Q: The target is a Knr4/Smi1-like domain-containing protein from Flavobacterium: MLISGFDNRDVEEYIKNIQNQYGFEFPIEYKTFLLKYNGGKTPETRFRINNISSDLKGFYGVAKADQFYNYSFHSNRFIDCLKDGFVPIGNNTFGDFILIGIGENNSGKIFFYYHDRPKLYIELTQNFIQFTEKCKCYKIGKIRSIEERIEDMKALGKESKITPEKLKGWQDEIDSYVNLKQTDLII

The starting design is a 68-residue minibinder: MEEEVERLLAKFSPEELRRMLRRVEKTPDSNLKFPYELWEVFKKKGMTRAEMRKVFKKNVKRALRRLE

This is the structural model for those sequences.
């Protein structure tokens, strides 16, 4: 699978802090992932495991991770899962969780958790590496430039519909894709 | 509430917004599902799923019109 990892400086110190603050130990395989990538964005990534089919928006990180992918983005949802022996490690577009087991009977196993079905933990894989191997993803192709989009509108006779707001929206979209790394996830 | 919904939608890519819009348009009210933070905002306001759909579609369409 492909990932756009975050800045991984200071990750080891923050892992210790999170583990102390919430009273658990990350499974070693997943901790190795955090040290290398510090989470990351996984655009155009999907999985189908047993009867669960979902997209994967990304994996959480710590410290310098993107604000929407940071473990410091706390909620009662994280605490409720922790009390049941699970740590949220990522999500889909709907905010459903990918969880990793941290208890004696589920350690290292990967689960799915619908945000609207509390206490329903659905096993996906026996470990994190197996989960990443079952994720399918597509590399994002060439994004059309502003100039190409203008020419397309002209060809359709819609040049008068090109507003400053539309130009800004087009530029914002292009910028969001150009900065994605999409590198092979290797752990 | 409109400002809150707009802010919460800012974390999604245009393609994610298009997929969610298609899903909302074809899913019956009884099976509707929204992103968690939006779900919490809608529930706090006591909205029905029909009302949630209407507000969600309006705001996603507004966000996408900047691109189309």

How does it sit on the target?

A: Along the binder's second helix, E16, R18 and R19 form salt bridges with target K57, E173 and E44, respectively, while M20 and R23 rest against target T93 and F94. The following loop and third helix lie over target F94 and H115, and the binder's C-terminal end meets the target helix carrying K166, G169 and W170. All structures here are modeled, and the effects on binding are estimates untested by experiment.

Q: Each variant is compared with the reference, the best design so far. What does the binder substitution E68D do to the interaction?

A: Nothing notable; the interaction is predicted to hold. At the binder's tip, E68 makes a backbone hydrogen bond to target K166, whereas the shorter D68 only grazes target K166 and W170. That bond seems dispensable, and the starting design remains the reference.

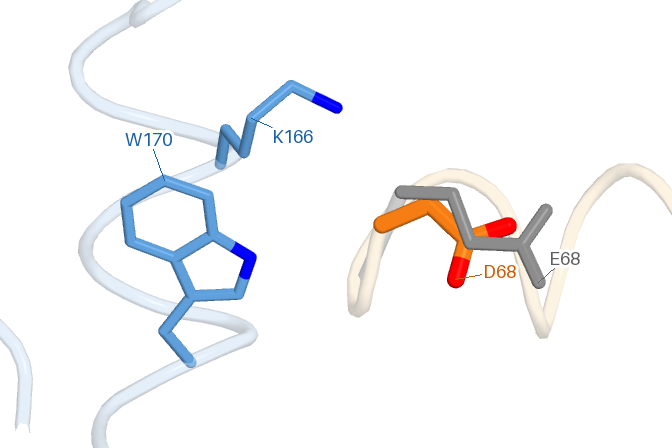
Binder E68D, with the old side chain in gray, the new one in orange, and target K166 and W170 in blue. Dashes in these pictures mark polar contacts in a single prediction; the text counts only contacts that most of the models share.

Q: What does E16S do to the strength of the complex?

A: It is predicted to weaken it. Serine is short and uncharged, so it cannot replace the salt bridge from binder E16 to target K57. That loss is a plausible cause, although the variant cannot be placed reliably on the target.

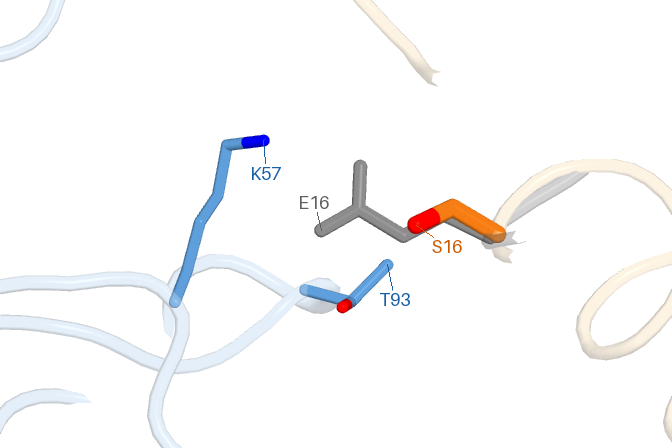
E16S laid onto the reference pose, with target K57 and T93.

Q: True or false: with L67W, the binder no longer binds as well as the reference.

A: False; it is predicted to bind better. In the binder's fourth helix, L67 lies against target G169 and makes a backbone hydrogen bond to target W170. Tryptophan keeps both, reaches target E173 and adds a hydrogen bond to the G169 backbone. Glycine has no side chain, which probably leaves room for the broad ring. Elsewhere, binder E16 now nestles against target K57. This variant becomes the reference.

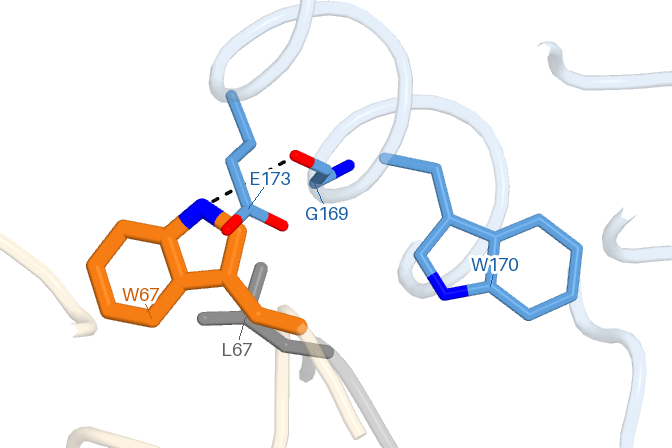
L67W with target G169, W170 and E173.

Q: Does F12L weaken or strengthen binding?

A: It weakens predicted binding sharply. Binder F12 sits in the loop before the second helix and leans on target T93. Leucine is also hydrophobic, but may not fill the space as the flat ring does. With no dependable pose for the variant, that remains an inference.

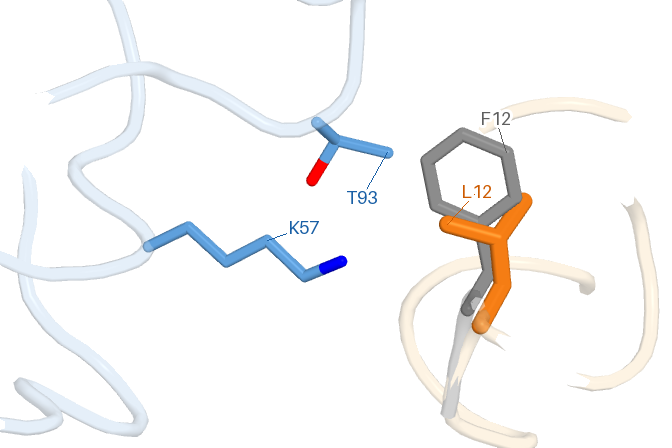
F12L with target K57 and T93.

Q: How does E16R look for binding?

A: Very poor; modeled binding deteriorates badly. Binder E16 touches target T93 and pairs with the positive charge of target K57. The variant's placement is uncertain, but arginine would turn that attraction into repulsion, which could explain a larger setback than with neutral serine.

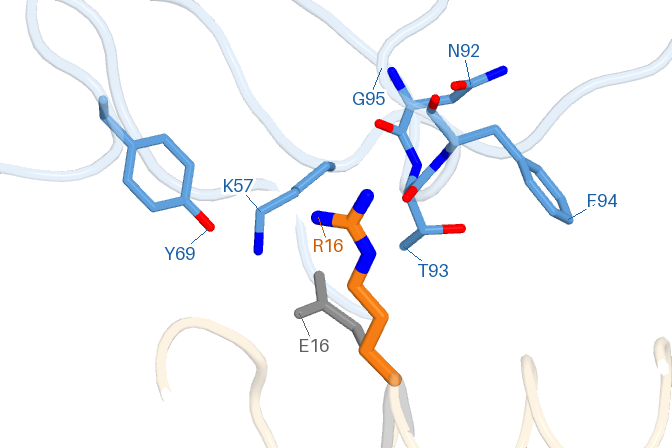
E16R laid onto the reference pose, with target residues including K57, T93 and F94.

Q: Does K33F leave binding unchanged?

A: No, predicted binding goes down. In the binder's central loop, K33 lies against target F94 and forms a salt bridge with target D96. Phenylalanine still touches F94 and also meets target R77 and G95, but the binder sits differently and the bridge is gone. The new packing apparently does not make up for it.

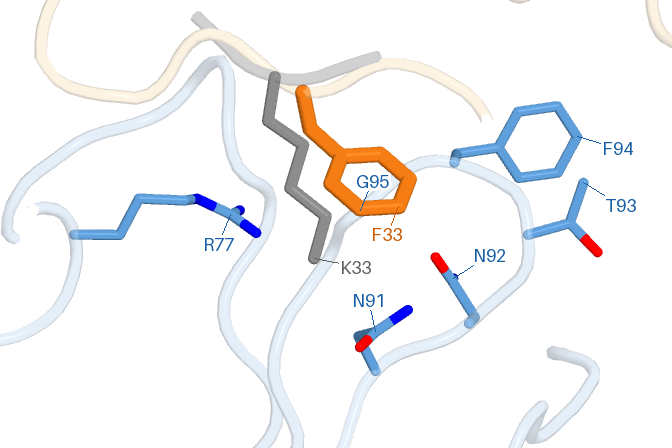
K33F, with the old binder laid onto the new pose, and target residues including R77, F94 and G95.

Q: Say what R19M does to the interaction.

A: Little; it is expected to hold. Binder R19 gives up its salt bridge with target E44, and methionine settles against target T93 instead. The packing may offset the lost charge pair. The reference keeps R19.

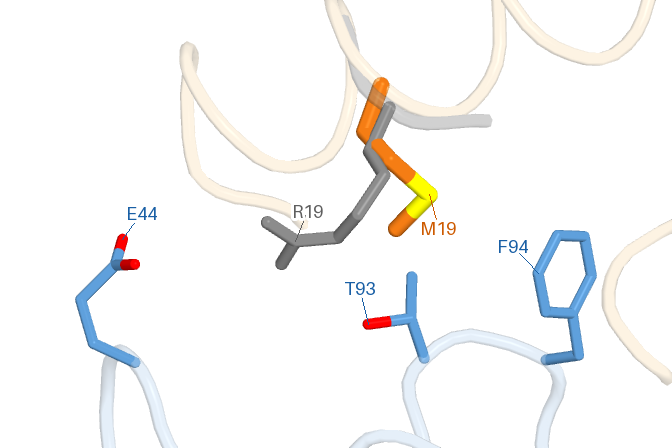
R19M with target E44, T93 and F94.

Q: What does R66L do to the strength of the complex?

A: It lowers the computed strength. In the binder's fourth helix, R66 only skims target E165, K166, G169, W170 and D172, and leucine just brushes K166. Such faint contacts do not really explain the drop.

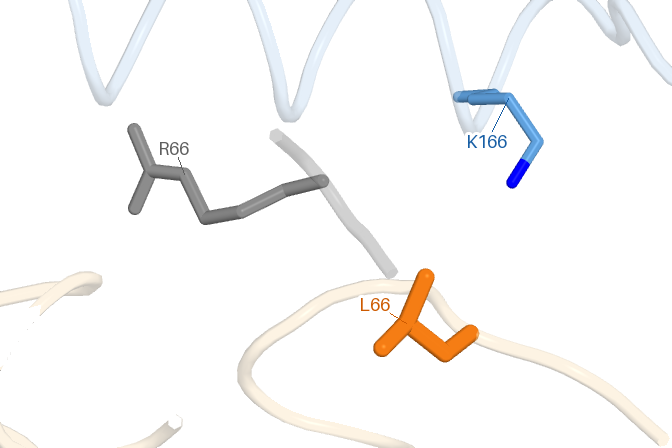
R66L, with the old binder laid onto the new pose, and target K166.

Q: True or false: with R23H, the binder no longer binds as well as the reference.

A: False; it is predicted to bind far better. Arginine and histidine at this second-helix position both rest on target F94, though the compact ring may suit that aromatic neighbor better. The contacts change elsewhere: binder R19 gains packing and a salt bridge with target D55, plus a hydrogen bond to target T93. Meanwhile binder K11 lets go of target K57 and F68, and binder F12 leaves T93. The benefit may come from this wider rearrangement. R23H joins L67W in the reference.

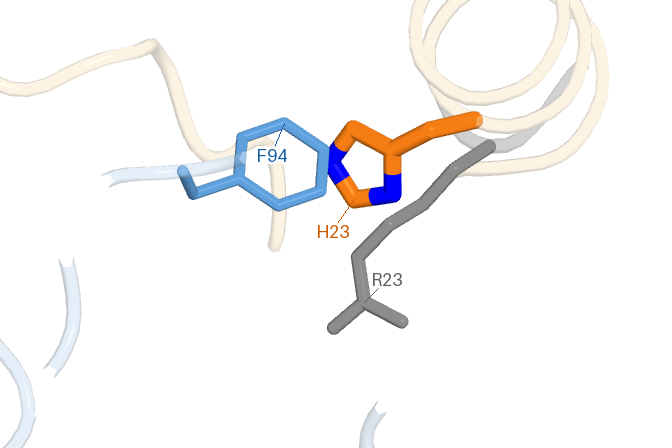
R23H with target F94.

Q: Does Y36E weaken or strengthen binding?

A: It greatly weakens modeled binding. In the binder's third helix, Y36 fits against target R77 and H115, and its backbone hydrogen bonds to that of target F94. Glutamate could in principle pair with R77, yet no credible pose emerges. The site seems to need aromatic bulk more than a complementary charge.

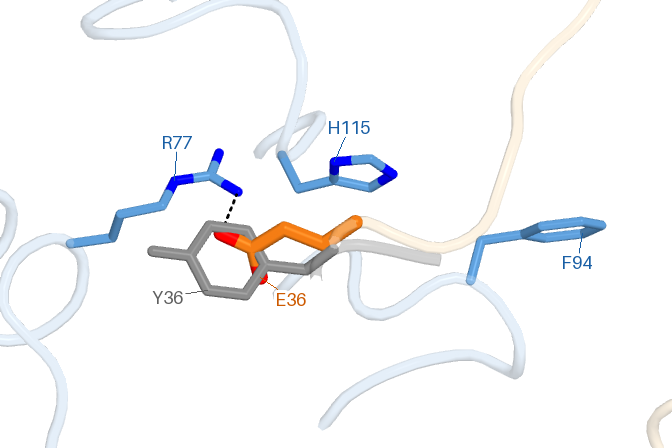
Y36E with target R77, F94 and H115.

Q: How does F34S look for binding?

A: Very poor, with a steep predicted decline. Binder F34, in the central loop, makes a backbone hydrogen bond to target H115. Serine could make it too, so that contact does not explain why the variant finds no settled position. Perhaps a hydrophobic side chain helps hold the loop in shape.

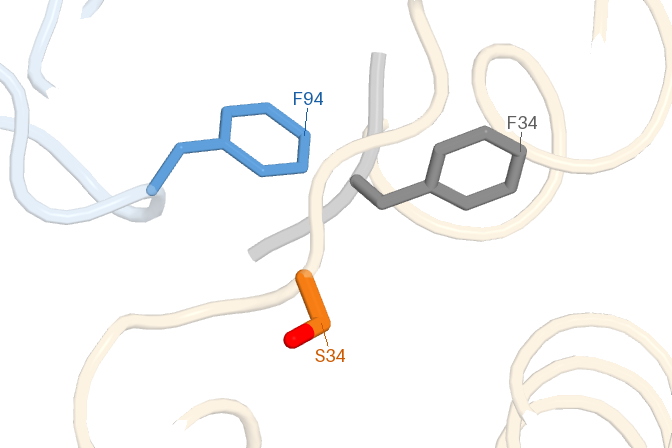
F34S with target F94.

Q: Now that the reference carries R23H, does E16R leave binding unchanged?

A: No, predicted binding again falls a long way. Binder E16 still touches target T93 and bridges to target K57 in this reference, and arginine again leaves the pose unresolved. The preference for a negative charge appears to survive the rearrangement nearby.

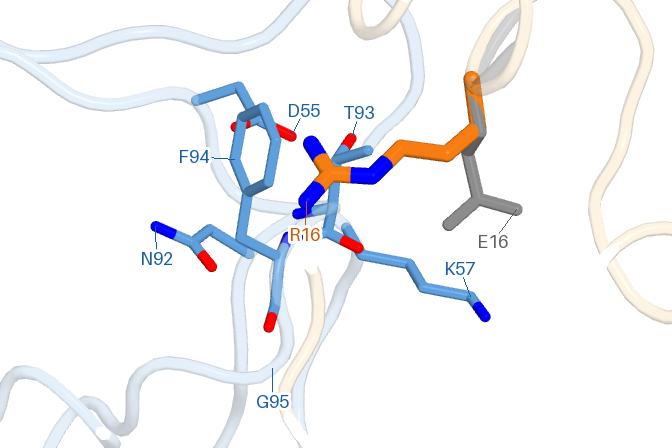
E16R laid onto the reference pose, with target residues including D55, K57 and T93.

Q: Say what F34V does to the interaction.

A: It is predicted to tighten it. Valine keeps the backbone hydrogen bond to target H115, so the contacts do not account for the gain. Unlike serine, it remains hydrophobic, and its compact, branched shape may support the loop better than phenylalanine does. F34V is carried into the reference.

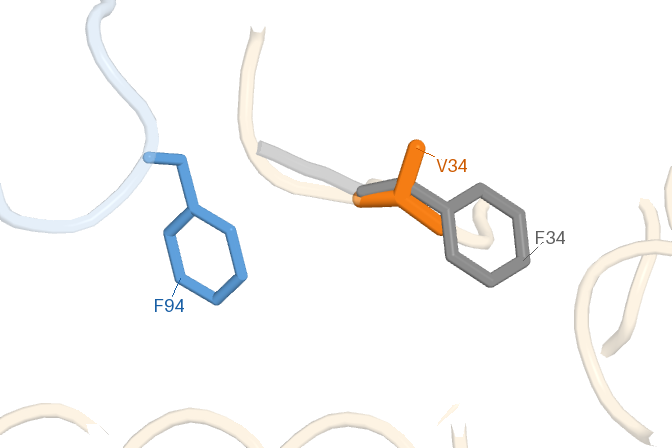
F34V with target F94.

Q: What does K33R do to the strength of the complex?

A: Nothing notable, by the prediction. Binder K33 now lies against target F94 and Y114 while bridging to target D96. Arginine keeps Y114 and D96, loses the F94 packing and adds a salt bridge with target D116. Together with K33F, this suggests that positive charge matters more than which residue supplies it. The reference retains K33.

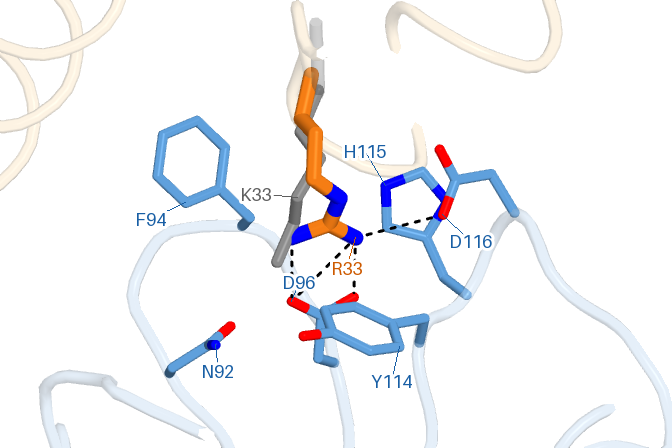
K33R with target residues including F94, D96, Y114 and D116.

Q: True or false: with P14R, the binder no longer binds as well as the reference.

A: False; it is expected to bind about as well. Binder P14, early in the second helix, touches target E173. Arginine makes a salt bridge with E173, but binder R18 loses its own, and the new charge sits close to the positive target R149. These effects may cancel, and P14 stays.

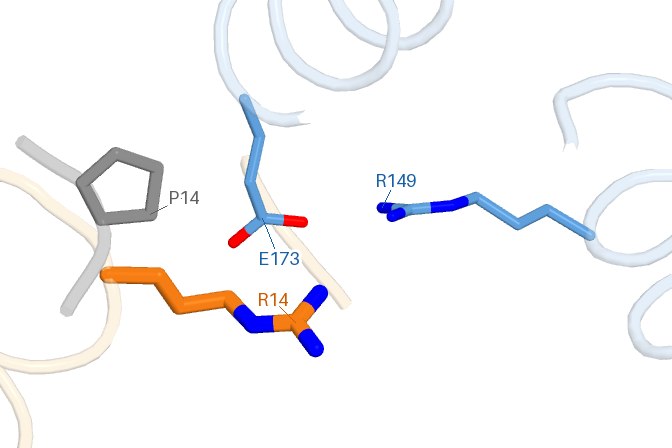
P14R with target R149 and E173.

Q: Does W67E weaken or strengthen binding?

A: It severely weakens predicted binding. Binder W67 covers target G169 and E173 and makes a backbone hydrogen bond to target W170. Glutamate loses all of this and scarcely reaches target K166, while binder R18 loses its bridge to E173. An acid is probably ill suited beside E173, where leucine serves and the larger tryptophan does better.

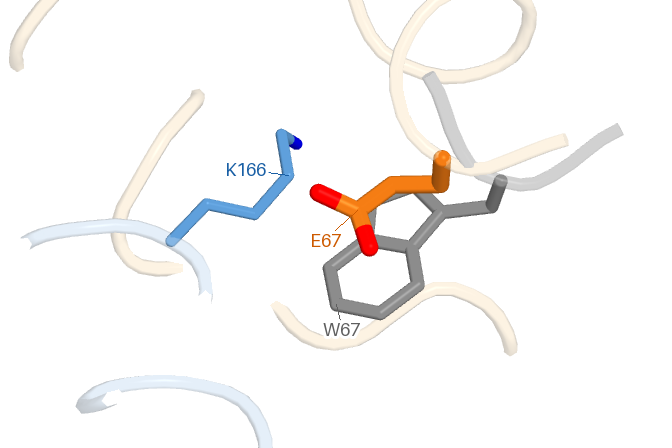
W67E, with the old binder laid onto the new pose, and target K166.

Q: How does W39S look for binding?

A: Poor; computed binding deteriorates. From the binder's third helix, W39 spans target H115 and D116, whereas serine hardly reaches H115. Losing that broad surface is the likely cost.

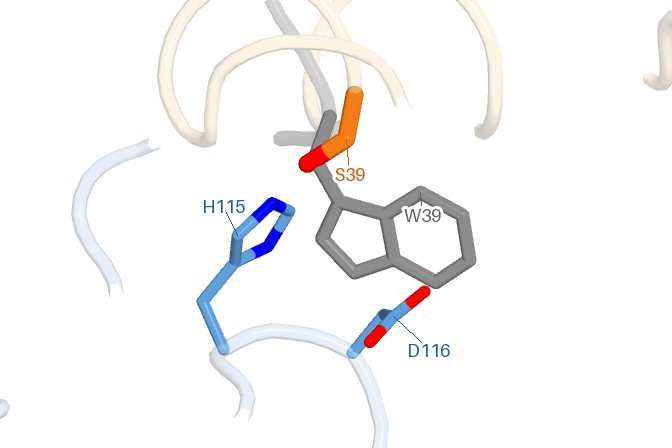
W39S with target H115 and D116.

Q: Which design comes out best overall?

A: The one combining R23H, F34V and L67W. Its interface is modeled with confidence, and it is predicted to bind far better than the start. Its sequence is: MEEEVERLLAKFSPEELRRMLRHVEKTPDSNLKVPYELWEVFKKKGMTRAEMRKVFKKNVKRALRRWE

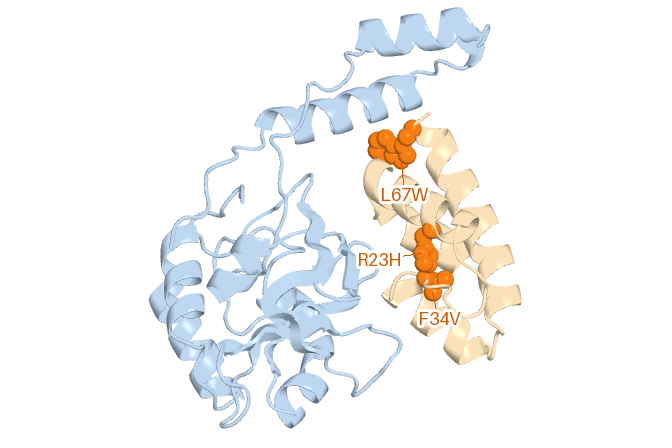
The final complex, with the target in pale blue, the binder in pale orange, and the R23H, F34V and L67W side chains as orange spheres.

Q: What does this target want from a binder?

A: The predictions favor rings around target F94 and H115: binder H23 against the former, and Y36 and W39 against the latter. They also favor tryptophan at binder position 67, over target G169 and E173, and a compact hydrophobic residue at 34, whose backbone bonds to H115. For charge, they favor an acid at binder position 16 facing target K57, and lysine or arginine at 33 facing target D96. Binder positions 14, 19 and 68 each tolerate the substitution tried, though the R19 result predates its bridge to target D55.

The predictions argue against removing or reversing the charge at binder position 16, phenylalanine at 33, serine at 34 or 39, and glutamate at 36 or 67. They also disfavor leucine in place of binder F12 or R66, at least in the earlier references, although neither is prominent in the final interface.